Target, a DUF1904 domain-containing protein from an unclassified Spiroplasma: MPIIKFSGTTQKQIEEYSKKVDEICELIVAKKENIFFINQDVDVVRGNGEYSIIVNVEWMSRLDKQQIFADHLKSFFGKEGTTVGVIFYDINEKFYLNGKKVG

Starting antibody Fv, numbered sequentially along each chain: VH: EVQLVQSGAEVKKPGASVKVSCKASGYTFTHYFIHWVRQAPGQGLEWMGRILQSFDYTNYAQKFQGRVTMTRDTSISTAYMELSRLRSDDTAVYYCARNWALYWGQGTLVTVSS VL: QSVLTQPPSVSEAPRQRVTISCSGSSSNIGNFDVHWYQQLPGKAPKLLIYYDDERSAGVSDRFSGSKSGTSASLAISGLQSEDEADYYCAAYDESTDEYVFGGGTKLTVL

Structure prediction before any mutation:
């Protein structure tokens, strides 16, 4: 059940990406009602000065899906040479939605 | 209205290949997987694999690995399934479906006979 | 053998109720949603129930789905002759990273 947090993007970029929610959920085995796209609304300053995006993914571990999801994010956000960093955090039965444990 | 329109019926000899097309309309083609499912005469449904439209990712059922190739042409919103080294037990109706089978094409009969 | 097990056939009289079972494992039904399909003779499959118990648009409330543990059920009440069809359950199977269908159940309304 993924919470996907974006740093260095615009709100519009996230909204356009979220239109792919059905394929994203199939790709990473998630339910559409349990996925969140969050704009952290910050700039990313990479040590080499290049424009970069950082994506933090909090989810129930899907180790076999990490590479393909990182590729999916890069395919959308990595245009014009933008660096896309993706970090996965395992959430182990710690997410409750409206009082119900969802993962 | 979401529509998946498949190519017409085909008759093939054993050892040949068949390529079935699935033209999508009524939605943004690059936002959804296309799945391929077949059904032999009098038999149940059998999942063959899926293809992502926005970039190069396919996932084939183990039974068809090495014989099936799924491709797409996003410029014409069309997915393709090619099955090679056909044999008589490949005679079936082949379906494309979107969204893990929420929307189905009309089916394409492929008959393999000598 | 199908990964998901369904009875090959069931029959029941008009206006009665029938259930169709679908038995799987923790790698599929136990942890992932079950979908149900109706296939009329000569037609493509049609989605009836998705996410275990949600009816597809336009599907009568005579159709309902449920799941307990590694087993799922499709119930059809008020049986009508037009309900005669093949019915399939389906789910994702994480052990193979494949989607699987049950073997199908032929419903006859007598």
């Amino acid at each position: 059940m993924p919470i996907i947090k974006f740093s260095g993007t615009t709100q519009k970029q996230i909204e356009e990406y979220s239109k792919k929610v059905d394929e994203i959920c199939e790709l990473i085995v998630a339910k559409k009602e349990n996925i969140f796209f969050i704009n952290q609304d910050v700039d990313v300053v990479r040590g080499n000065g290049e424009y970069s995006i950082i994506v933090n993914v909090e989810w129930m571990s899907r180790l076999d899906k990490q590479q393909i999801f990182a590729d999916h994010l890069k395919s959308f956000f990595g245009k014009e040479g933008t660096t896309v960093g993706v970090i996965f955090y395992d959430i182990n039965e710690k997410f409750y939605l409206n009082g119900k444990k969802v993962g | 209205e979401v529509q998946l329109v498949q190519s017409g019926a085909e008759v093939k000899k054993p050892g040949a290949s068949v390529k079935v097309s699935c033209k999508a309309s009524g939605y943004t083609f690059t936002h959804y997987f296309i799945h391929w499912v077949r059904q032999a005469p009098g038999q149940g449904l059998e999942w063959m694999g899926r293809i992502l439209q926005s970039f190069d990712y396919t996932n084939y059922a183990q039974k068809f690995q090495g014989r099936v190739t799924m491709t797409r042409d996003t410029s014409i919103s069309t997915a393709y399934m090619e099955l090679s080294r056909l044999r008589s037990d490949d005679t079936a109706v082949y379906y494309c479906a979107r969204n893990w089978a929420l929307y189905w094409g009309q089916g394409t009969l492929v008959t393999v006979s000598s | 053998q199908s990964v998901l097990t369904q009875p090959p056939s069931v029959s029941e009289a008009p206006r009665q109720r029938v259930t169709i079972s679908c038995s799987g494992s923790s790698s599929n039904i136990g942890n992932f949603d079950v979908h149900w399909y109706q296939q009329l003779p000569g037609k493509a499959p049609k989605l009836l129930i998705y996410y275990d118990d949600e009816r597809s648009a336009g599907v009568s409330d005579r159709f309902s789905g449920s799941k307990s543990g590694t087993s799922a059920s499709l119930a059809i009440s008020g049986l009508q002759s037009e309900d005669e069809a093949d019915y399939y359950c389906a789910a994702y199977d994480e052990s193979t990273d494949e989607y699987v269908f049950g073997g199908g159940t032929k419903l006859t309304v007598l």

All structures and binding effects described here were computed, and none was measured.

## Variant 1

With heavy-chain Tyr57→Met and light-chain Asp33→Tyr, the variant was predicted to bind far less tightly than its parent, the starting design. Tyr57, in CDR-H2, had rested against target Leu27 and Ile68, while Asp33, in CDR-L1, had formed a salt bridge with target Lys31. The variant could not be placed reliably on the target. Losing either the ring or the charge could have been responsible.

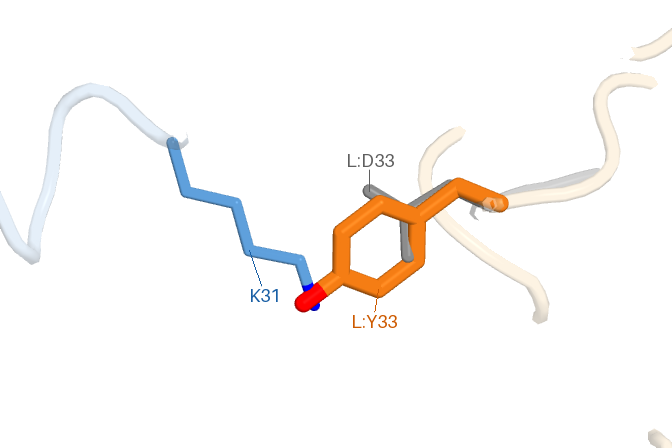
Light-chain Asp33→Tyr near target Lys31, laid onto the parent's pose, with the old side chain gray, the new one orange and target residues blue. Here and below, any dashes link polar atoms that lie close in one sampled model; the text goes by what most predictions agree on, which may be fewer bonds.

## Variant 2

Given heavy-chain Leu52→Tyr and Tyr57→Leu plus light-chain Tyr99→Trp, the antibody was expected to bind much worse. Leu52 had lain against target Glu23, and Tyr99, in CDR-L3, had only grazed target Glu26. No dependable pose emerged, so one can only infer that the larger rings crowded the interface or that leucine covered the target's Leu27 and Ile68 poorly.

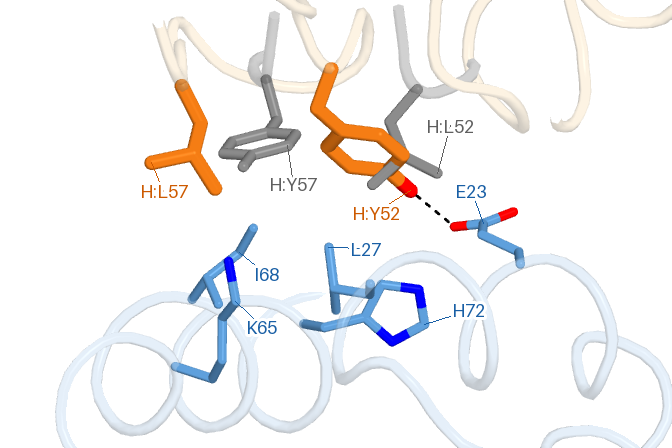
Heavy-chain Leu52→Tyr and Tyr57→Leu, with target Glu23, Leu27, Lys65, Ile68 and His72.

## Variant 3

Per the model, heavy-chain Leu52→Ala and Phe55→Ile, both in CDR-H2, probably boosted affinity. Ala52 kept only a faint contact with target Glu23. Phe55 had spread across target Ile68, Asp71, His72 and Ser75, whereas Ile55 sat against Leu27, Ile68 and His72, a more hydrophobic set of partners.

New hydrogen bonds linked the backbones of heavy-chain His31 and Gln53 to target Glu23, and heavy-chain Ser54 to target Lys20, although the backbone of heavy-chain Tyr32 lost its bond to Glu23. The smaller side chains may together have let the loops settle better against the helical surface. This variant became the parent.

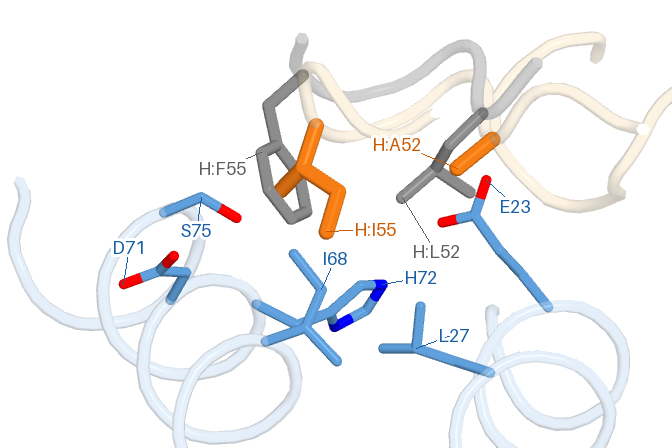
Heavy-chain Phe55→Ile and Leu52→Ala, with target Glu23, Leu27, Ile68, Asp71, His72 and Ser75.

## Variant 4

The computed outcome of heavy-chain Tyr32→Ile and Ala52→Val was a large loss of binding. Tyr32, in CDR-H1, had leaned on target Asp22, and Ala52 had just reached target Glu23. Both replacements branch close to the backbone and may have fitted these loops badly, but the modelled complex was too uncertain to show it.

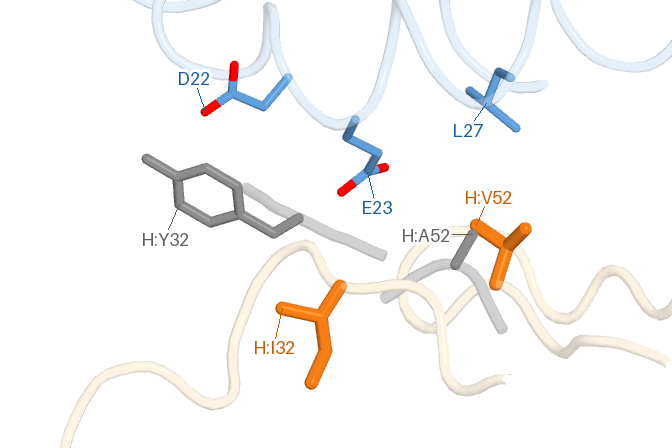
Heavy-chain Tyr32→Ile and Ala52→Val, with target Asp22, Glu23 and Leu27.

## Variant 5

I'd call light-chain Tyr51→Phe with Asp97→Gly a predicted loser by a wide margin. In CDR-L2, Phe51 settled against target Lys31 and Glu33, where the tyrosine had merely brushed Lys32. In CDR-L3, Gly97 gave up the salt bridge to target Lys65. Heavy-chain Thr30 and Ser54 also lost their hydrogen bonds to target Lys20.

Gains elsewhere included a bond from heavy-chain Ser54 to target His72, and packing of heavy-chain Trp100 against target Glu26 and light-chain Phe32 against target Arg62. These apparently did not make up for the lost lysine interactions.

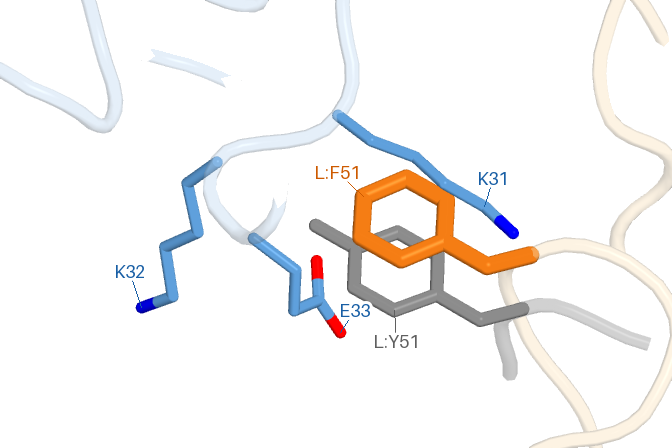
Light-chain Tyr51→Phe, with target Lys31, Lys32 and Glu33.

## Variant 6

The variant carrying heavy-chain Arg50→Glu and Ser54→Asn with light-chain Tyr99→Val was predicted to bind far less tightly than the parent. Arg50, in CDR-H2, had hydrogen-bonded to the backbone of target Glu26 while lying near the like-charged Lys65. Ser54 had bonded to target Lys20 and Glu23, and Tyr99 had been marginal. A glutamate might suit Lys65 but repel Glu26, although without a credible pose that remained a guess.

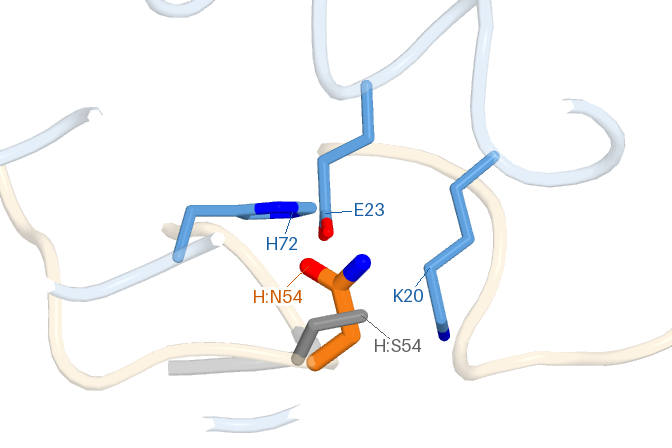
Heavy-chain Ser54→Asn laid onto the parent's pose, with target Lys20, Glu23 and His72.

## Variant 7

Once given heavy-chain His31→Asn and Ile55→Phe plus light-chain Tyr99→Gly, the antibody was expected to bind worse. Asn31, in CDR-H1, hydrogen-bonded to target Lys20 but dropped the histidine's contacts with Lys19 and Glu23. Phe55 added target Asp71 to the isoleucine's partners, and Gly99 made no lasting contact.

Heavy-chain Asn99 gained a bond to target Glu26, and light-chain Tyr92 one to target Lys65. However, heavy-chain Arg50 lost its bond to the Glu26 backbone, and heavy-chain Ser54 lost its Lys20 bond and its backbone bond to Glu23. A less well seated CDR-H2 was one possible explanation.

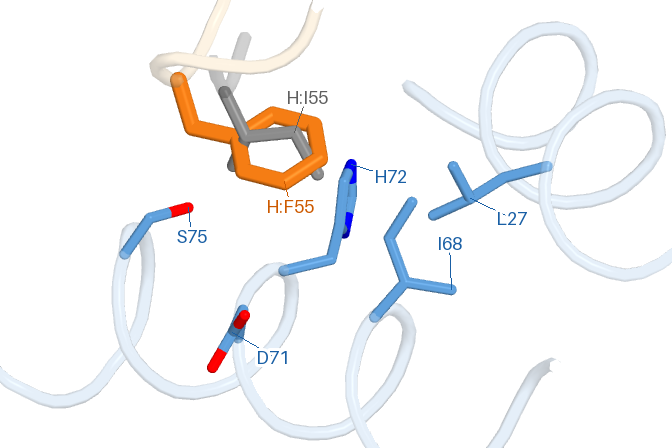
Heavy-chain Ile55→Phe, with target Leu27, Ile68, Asp71, His72 and Ser75.

## Variant 8

According to the model, heavy-chain Ala52→Gly, Ile55→Phe and Tyr57→Asp probably lowered affinity sharply. Ile55 and Tyr57 had jointly covered target Leu27 and Ile68, and Ala52 had lain at the edge of target Glu23. The binding mode was unresolved. Aspartate would put a charge against a hydrophobic patch, and glycine could have loosened the loop.

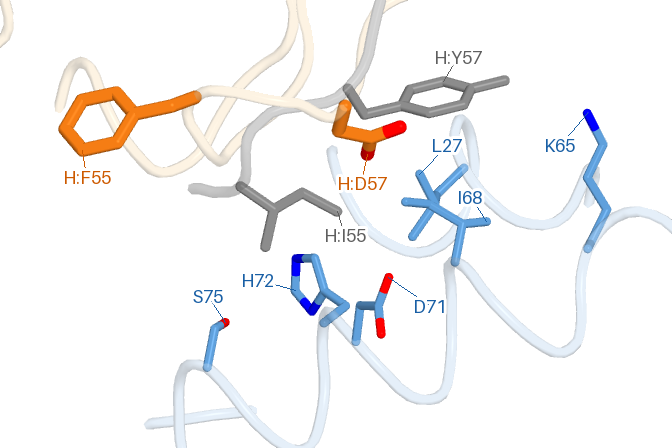
Heavy-chain Ile55→Phe and Tyr57→Asp laid onto the parent's pose, with target Leu27, Lys65, Ile68, Asp71, His72 and Ser75.

## Variant 9

The predicted outcome of heavy-chain Tyr57→Asn and light-chain Tyr99→Trp was a steep loss of binding, with no trustworthy pose. Asparagine is too small and polar to replace a ring lying over target Leu27 and Ile68, which offered a plausible cause. Tryptophan, however, had also been present in variant 2, and its added bulk near target Glu26 could not be ruled out.

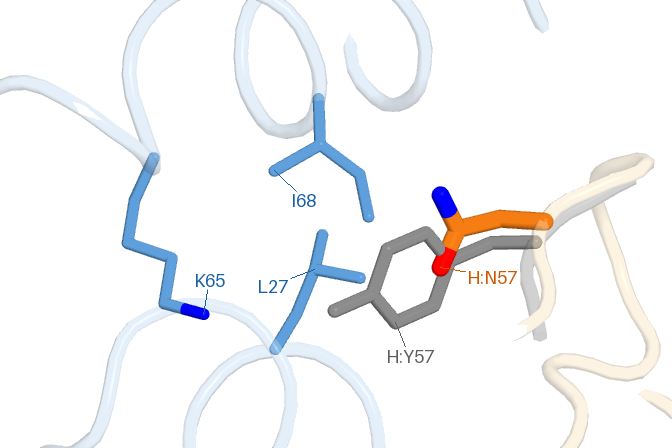
Heavy-chain Tyr57→Asn, with target Leu27, Lys65 and Ile68.

## Variant 10

I'd call heavy-chain Phe33→Met and Ile55→Tyr with light-chain Phe32→Arg a major loser for predicted binding. Phe33, in CDR-H1, had spanned target Glu23, Glu26 and Leu27. Ile55 had met target Leu27, Ile68 and His72, and Phe32, in CDR-L1, had covered target Val29. The variant found no convincing placement, perhaps because these nonpolar contacts were all disturbed at once.

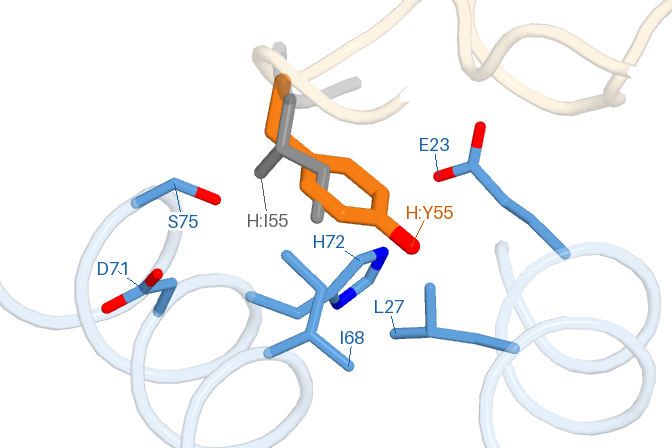
Heavy-chain Ile55→Tyr laid onto the parent's pose, with target Glu23, Leu27, Ile68, Asp71, His72 and Ser75.

## Variant 11

With heavy-chain His31→Asn, Ser54→Asp and Asn99→Gly, the variant was predicted to bind more tightly than the parent. Asp54 replaced the serine's hydrogen bond to target Lys20 with a salt bridge and also bonded to target His72. In exchange, it lost the serine's bonds to target Glu23 and brought a like charge near that residue. The backbone of heavy-chain Gln53 lost its Glu23 bond too.

Asn31 gave up target Lys19 and Glu23, staying against Lys20 and hydrogen-bonding to it. In CDR-H3, Asn99 had only skimmed target Asp22 and Glu26 in the parent, so glycine sacrificed little. Better pairing with Lys20 seemed the likeliest benefit, though no substitution was tested alone. This variant became the parent.

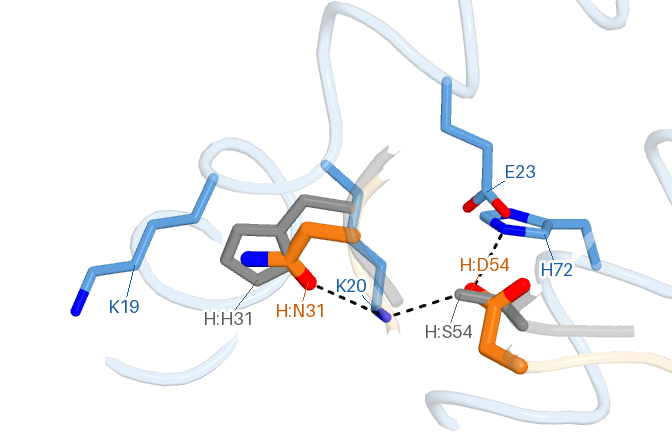
Heavy-chain Ser54→Asp and His31→Asn, with target Lys19, Lys20, Glu23 and His72.

## Variant 12

Given heavy-chain Asn31→Asp, Gln53→Asn and Ile55→Ser, the antibody was expected to bind much worse, and its position on the target was uncertain. Asn31 had bonded to target Lys20, Gln53 had hardly reached Glu23, and Ile55 had rested on Ile68 and His72. Serine may have left that surface uncovered, while a further acid near heavy-chain Asp54 could have added repulsion.

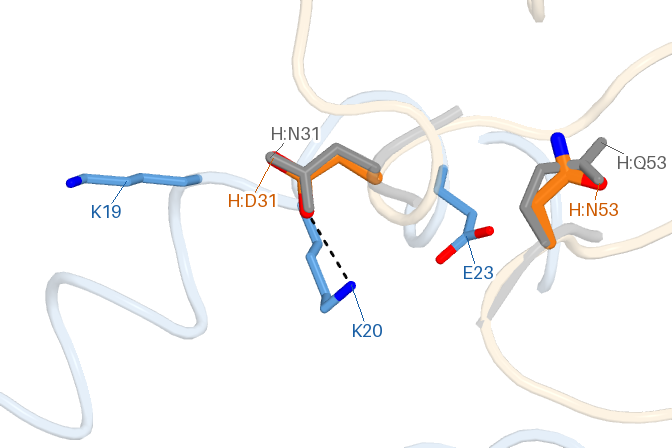
Heavy-chain Asn31→Asp and Gln53→Asn, with target Lys19, Lys20 and Glu23.

## Variant 13

Per the model, heavy-chain Thr30→Ser and Tyr32→Leu probably reduced affinity greatly, leaving no reliable pose. Thr30 had bonded to target Lys20 through its backbone, which serine could in principle preserve. Suspicion therefore fell on the loss of the Tyr32 ring beside target Asp22, as in variant 4, although each case involved another substitution.

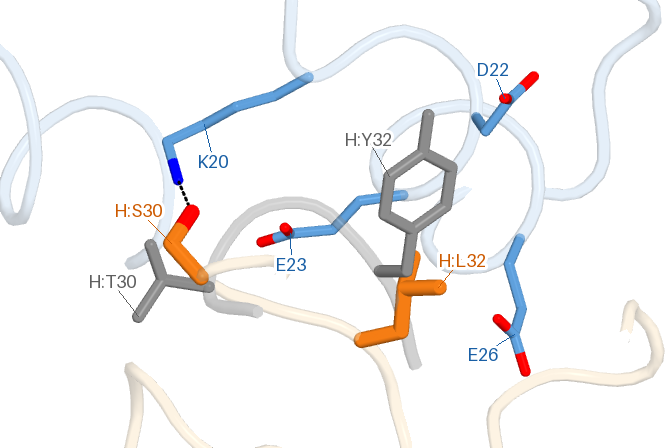
Heavy-chain Tyr32→Leu and Thr30→Ser, with target Lys20, Asp22, Glu23 and Glu26.

## Variant 14

The computed outcome of heavy-chain Asn31→Gln and Tyr57→Val with light-chain Glu54→Phe was a large loss of binding. Glu54, in CDR-L2, had sat near the like-charged target Glu33, but any relief from removing it could not be seen because the complex was poorly defined. Glutamine lengthened the side chain that had bonded to target Lys20, and valine probably offered Leu27 and Ile68 too little surface.

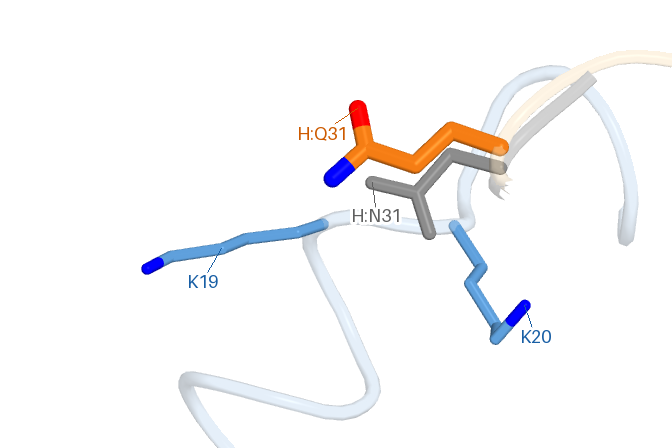
Heavy-chain Asn31→Gln, with target Lys19 and Lys20.

## Variant 15

I'd call heavy-chain Asn31→Asp with Asp54→Ser a loser for predicted binding. The salt bridge to target Lys20 moved from position 54 to Asp31, whose backbone also bonded to that of target Glu23. Ser54 kept a bond to target His72 and regained its Glu23 bonds, as did the heavy-chain Gln53 backbone. Light-chain Asp97 came near the like-charged target Asp64.

These largely favorable contacts did not readily explain the decline. The result suggested that the acid facing Lys20 was better placed at position 54.

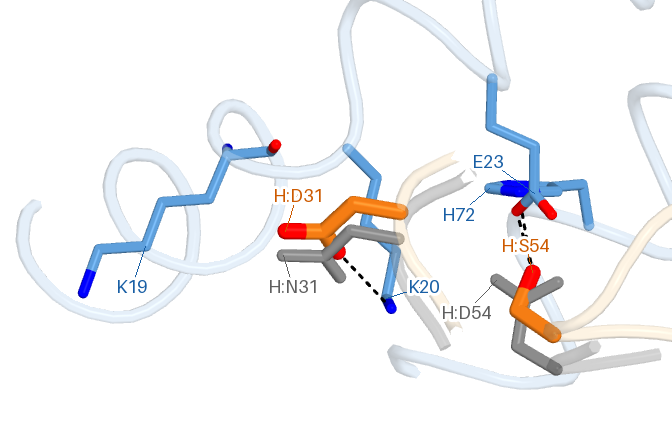
Heavy-chain Asp54→Ser and Asn31→Asp, with target Lys19, Lys20, Glu23 and His72.

## Variant 16

With heavy-chain Gln53→Ile and Thr58→Ala, the variant was predicted to bind about as well as the parent. Both CDR-H2 positions were peripheral: residue 53 only grazed target Glu23 before and after, and residue 58 had no steady contact in either form. The parent was kept.

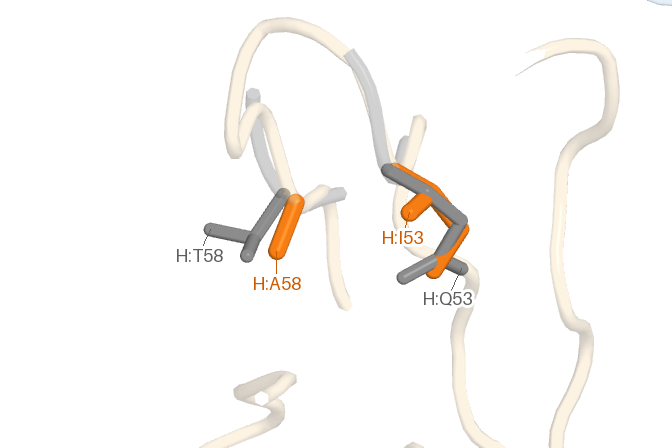
Heavy-chain Gln53→Ile and Thr58→Ala, with no target residue close enough to be drawn.

## Final design and the target's preferences

Variant 11 was the best design, with a confidently modelled interface and far better predicted binding than the start. It carried heavy-chain His31→Asn, Leu52→Ala, Ser54→Asp, Phe55→Ile and Asn99→Gly, with the light chain unchanged.

Final sequence: VH: EVQLVQSGAEVKKPGASVKVSCKASGYTFTNYFIHWVRQAPGQGLEWMGRIAQDIDYTNYAQKFQGRVTMTRDTSISTAYMELSRLRSDDTAVYYCARGWALYWGQGTLVTVSS VL: QSVLTQPPSVSEAPRQRVTISCSGSSSNIGNFDVHWYQQLPGKAPKLLIYYDDERSAGVSDRFSGSKSGTSASLAISGLQSEDEADYYCAAYDESTDEYVFGGGTKLTVL

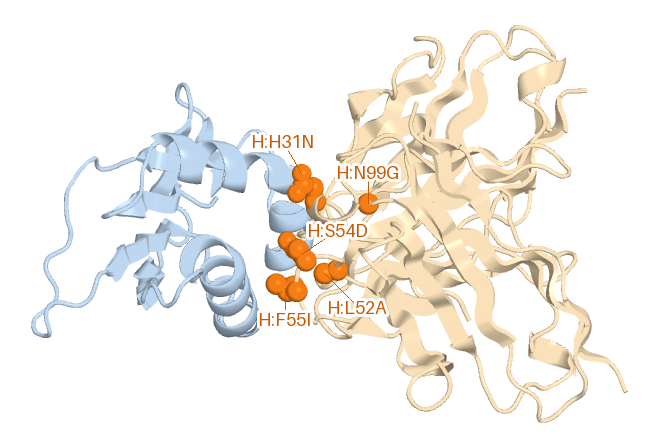
The final complex, with the target pale blue, the binder pale orange and side chains that differ from the start shown as orange spheres.

The predictions favored nonpolar cover for the target's helical Leu27, Ile68 and His72, supplied by heavy-chain Phe33, Ile55 and Tyr57, with alanine at nearby position 52. Target Lys20 was best served by an acid at heavy-chain 54 and a neutral amide at 31. Heavy-chain Tyr32 lay against target Asp22, while heavy-chain His35, Arg50 and Trp100 met target Glu26 with hydrogen bonds, positive charge and an aromatic surface.

On the light chain, the favored design kept the Phe32 and Tyr92 rings over target Val29, and the Asp33 and Asp97 acids opposite target Lys31 and Lys65. Heavy-chain 53 and 58 appeared tolerant, and heavy-chain 99 needed no side chain.

The predictions argued most consistently against replacing heavy-chain Tyr57 or Tyr32, since every such variant lost its defined pose. They also disfavored reversing the charge of heavy-chain Arg50, removing the light-chain acids that paired with lysines, and putting polar or aromatic side chains in place of heavy-chain Ile55. Because substitutions were always combined, each of these preferences remained an inference.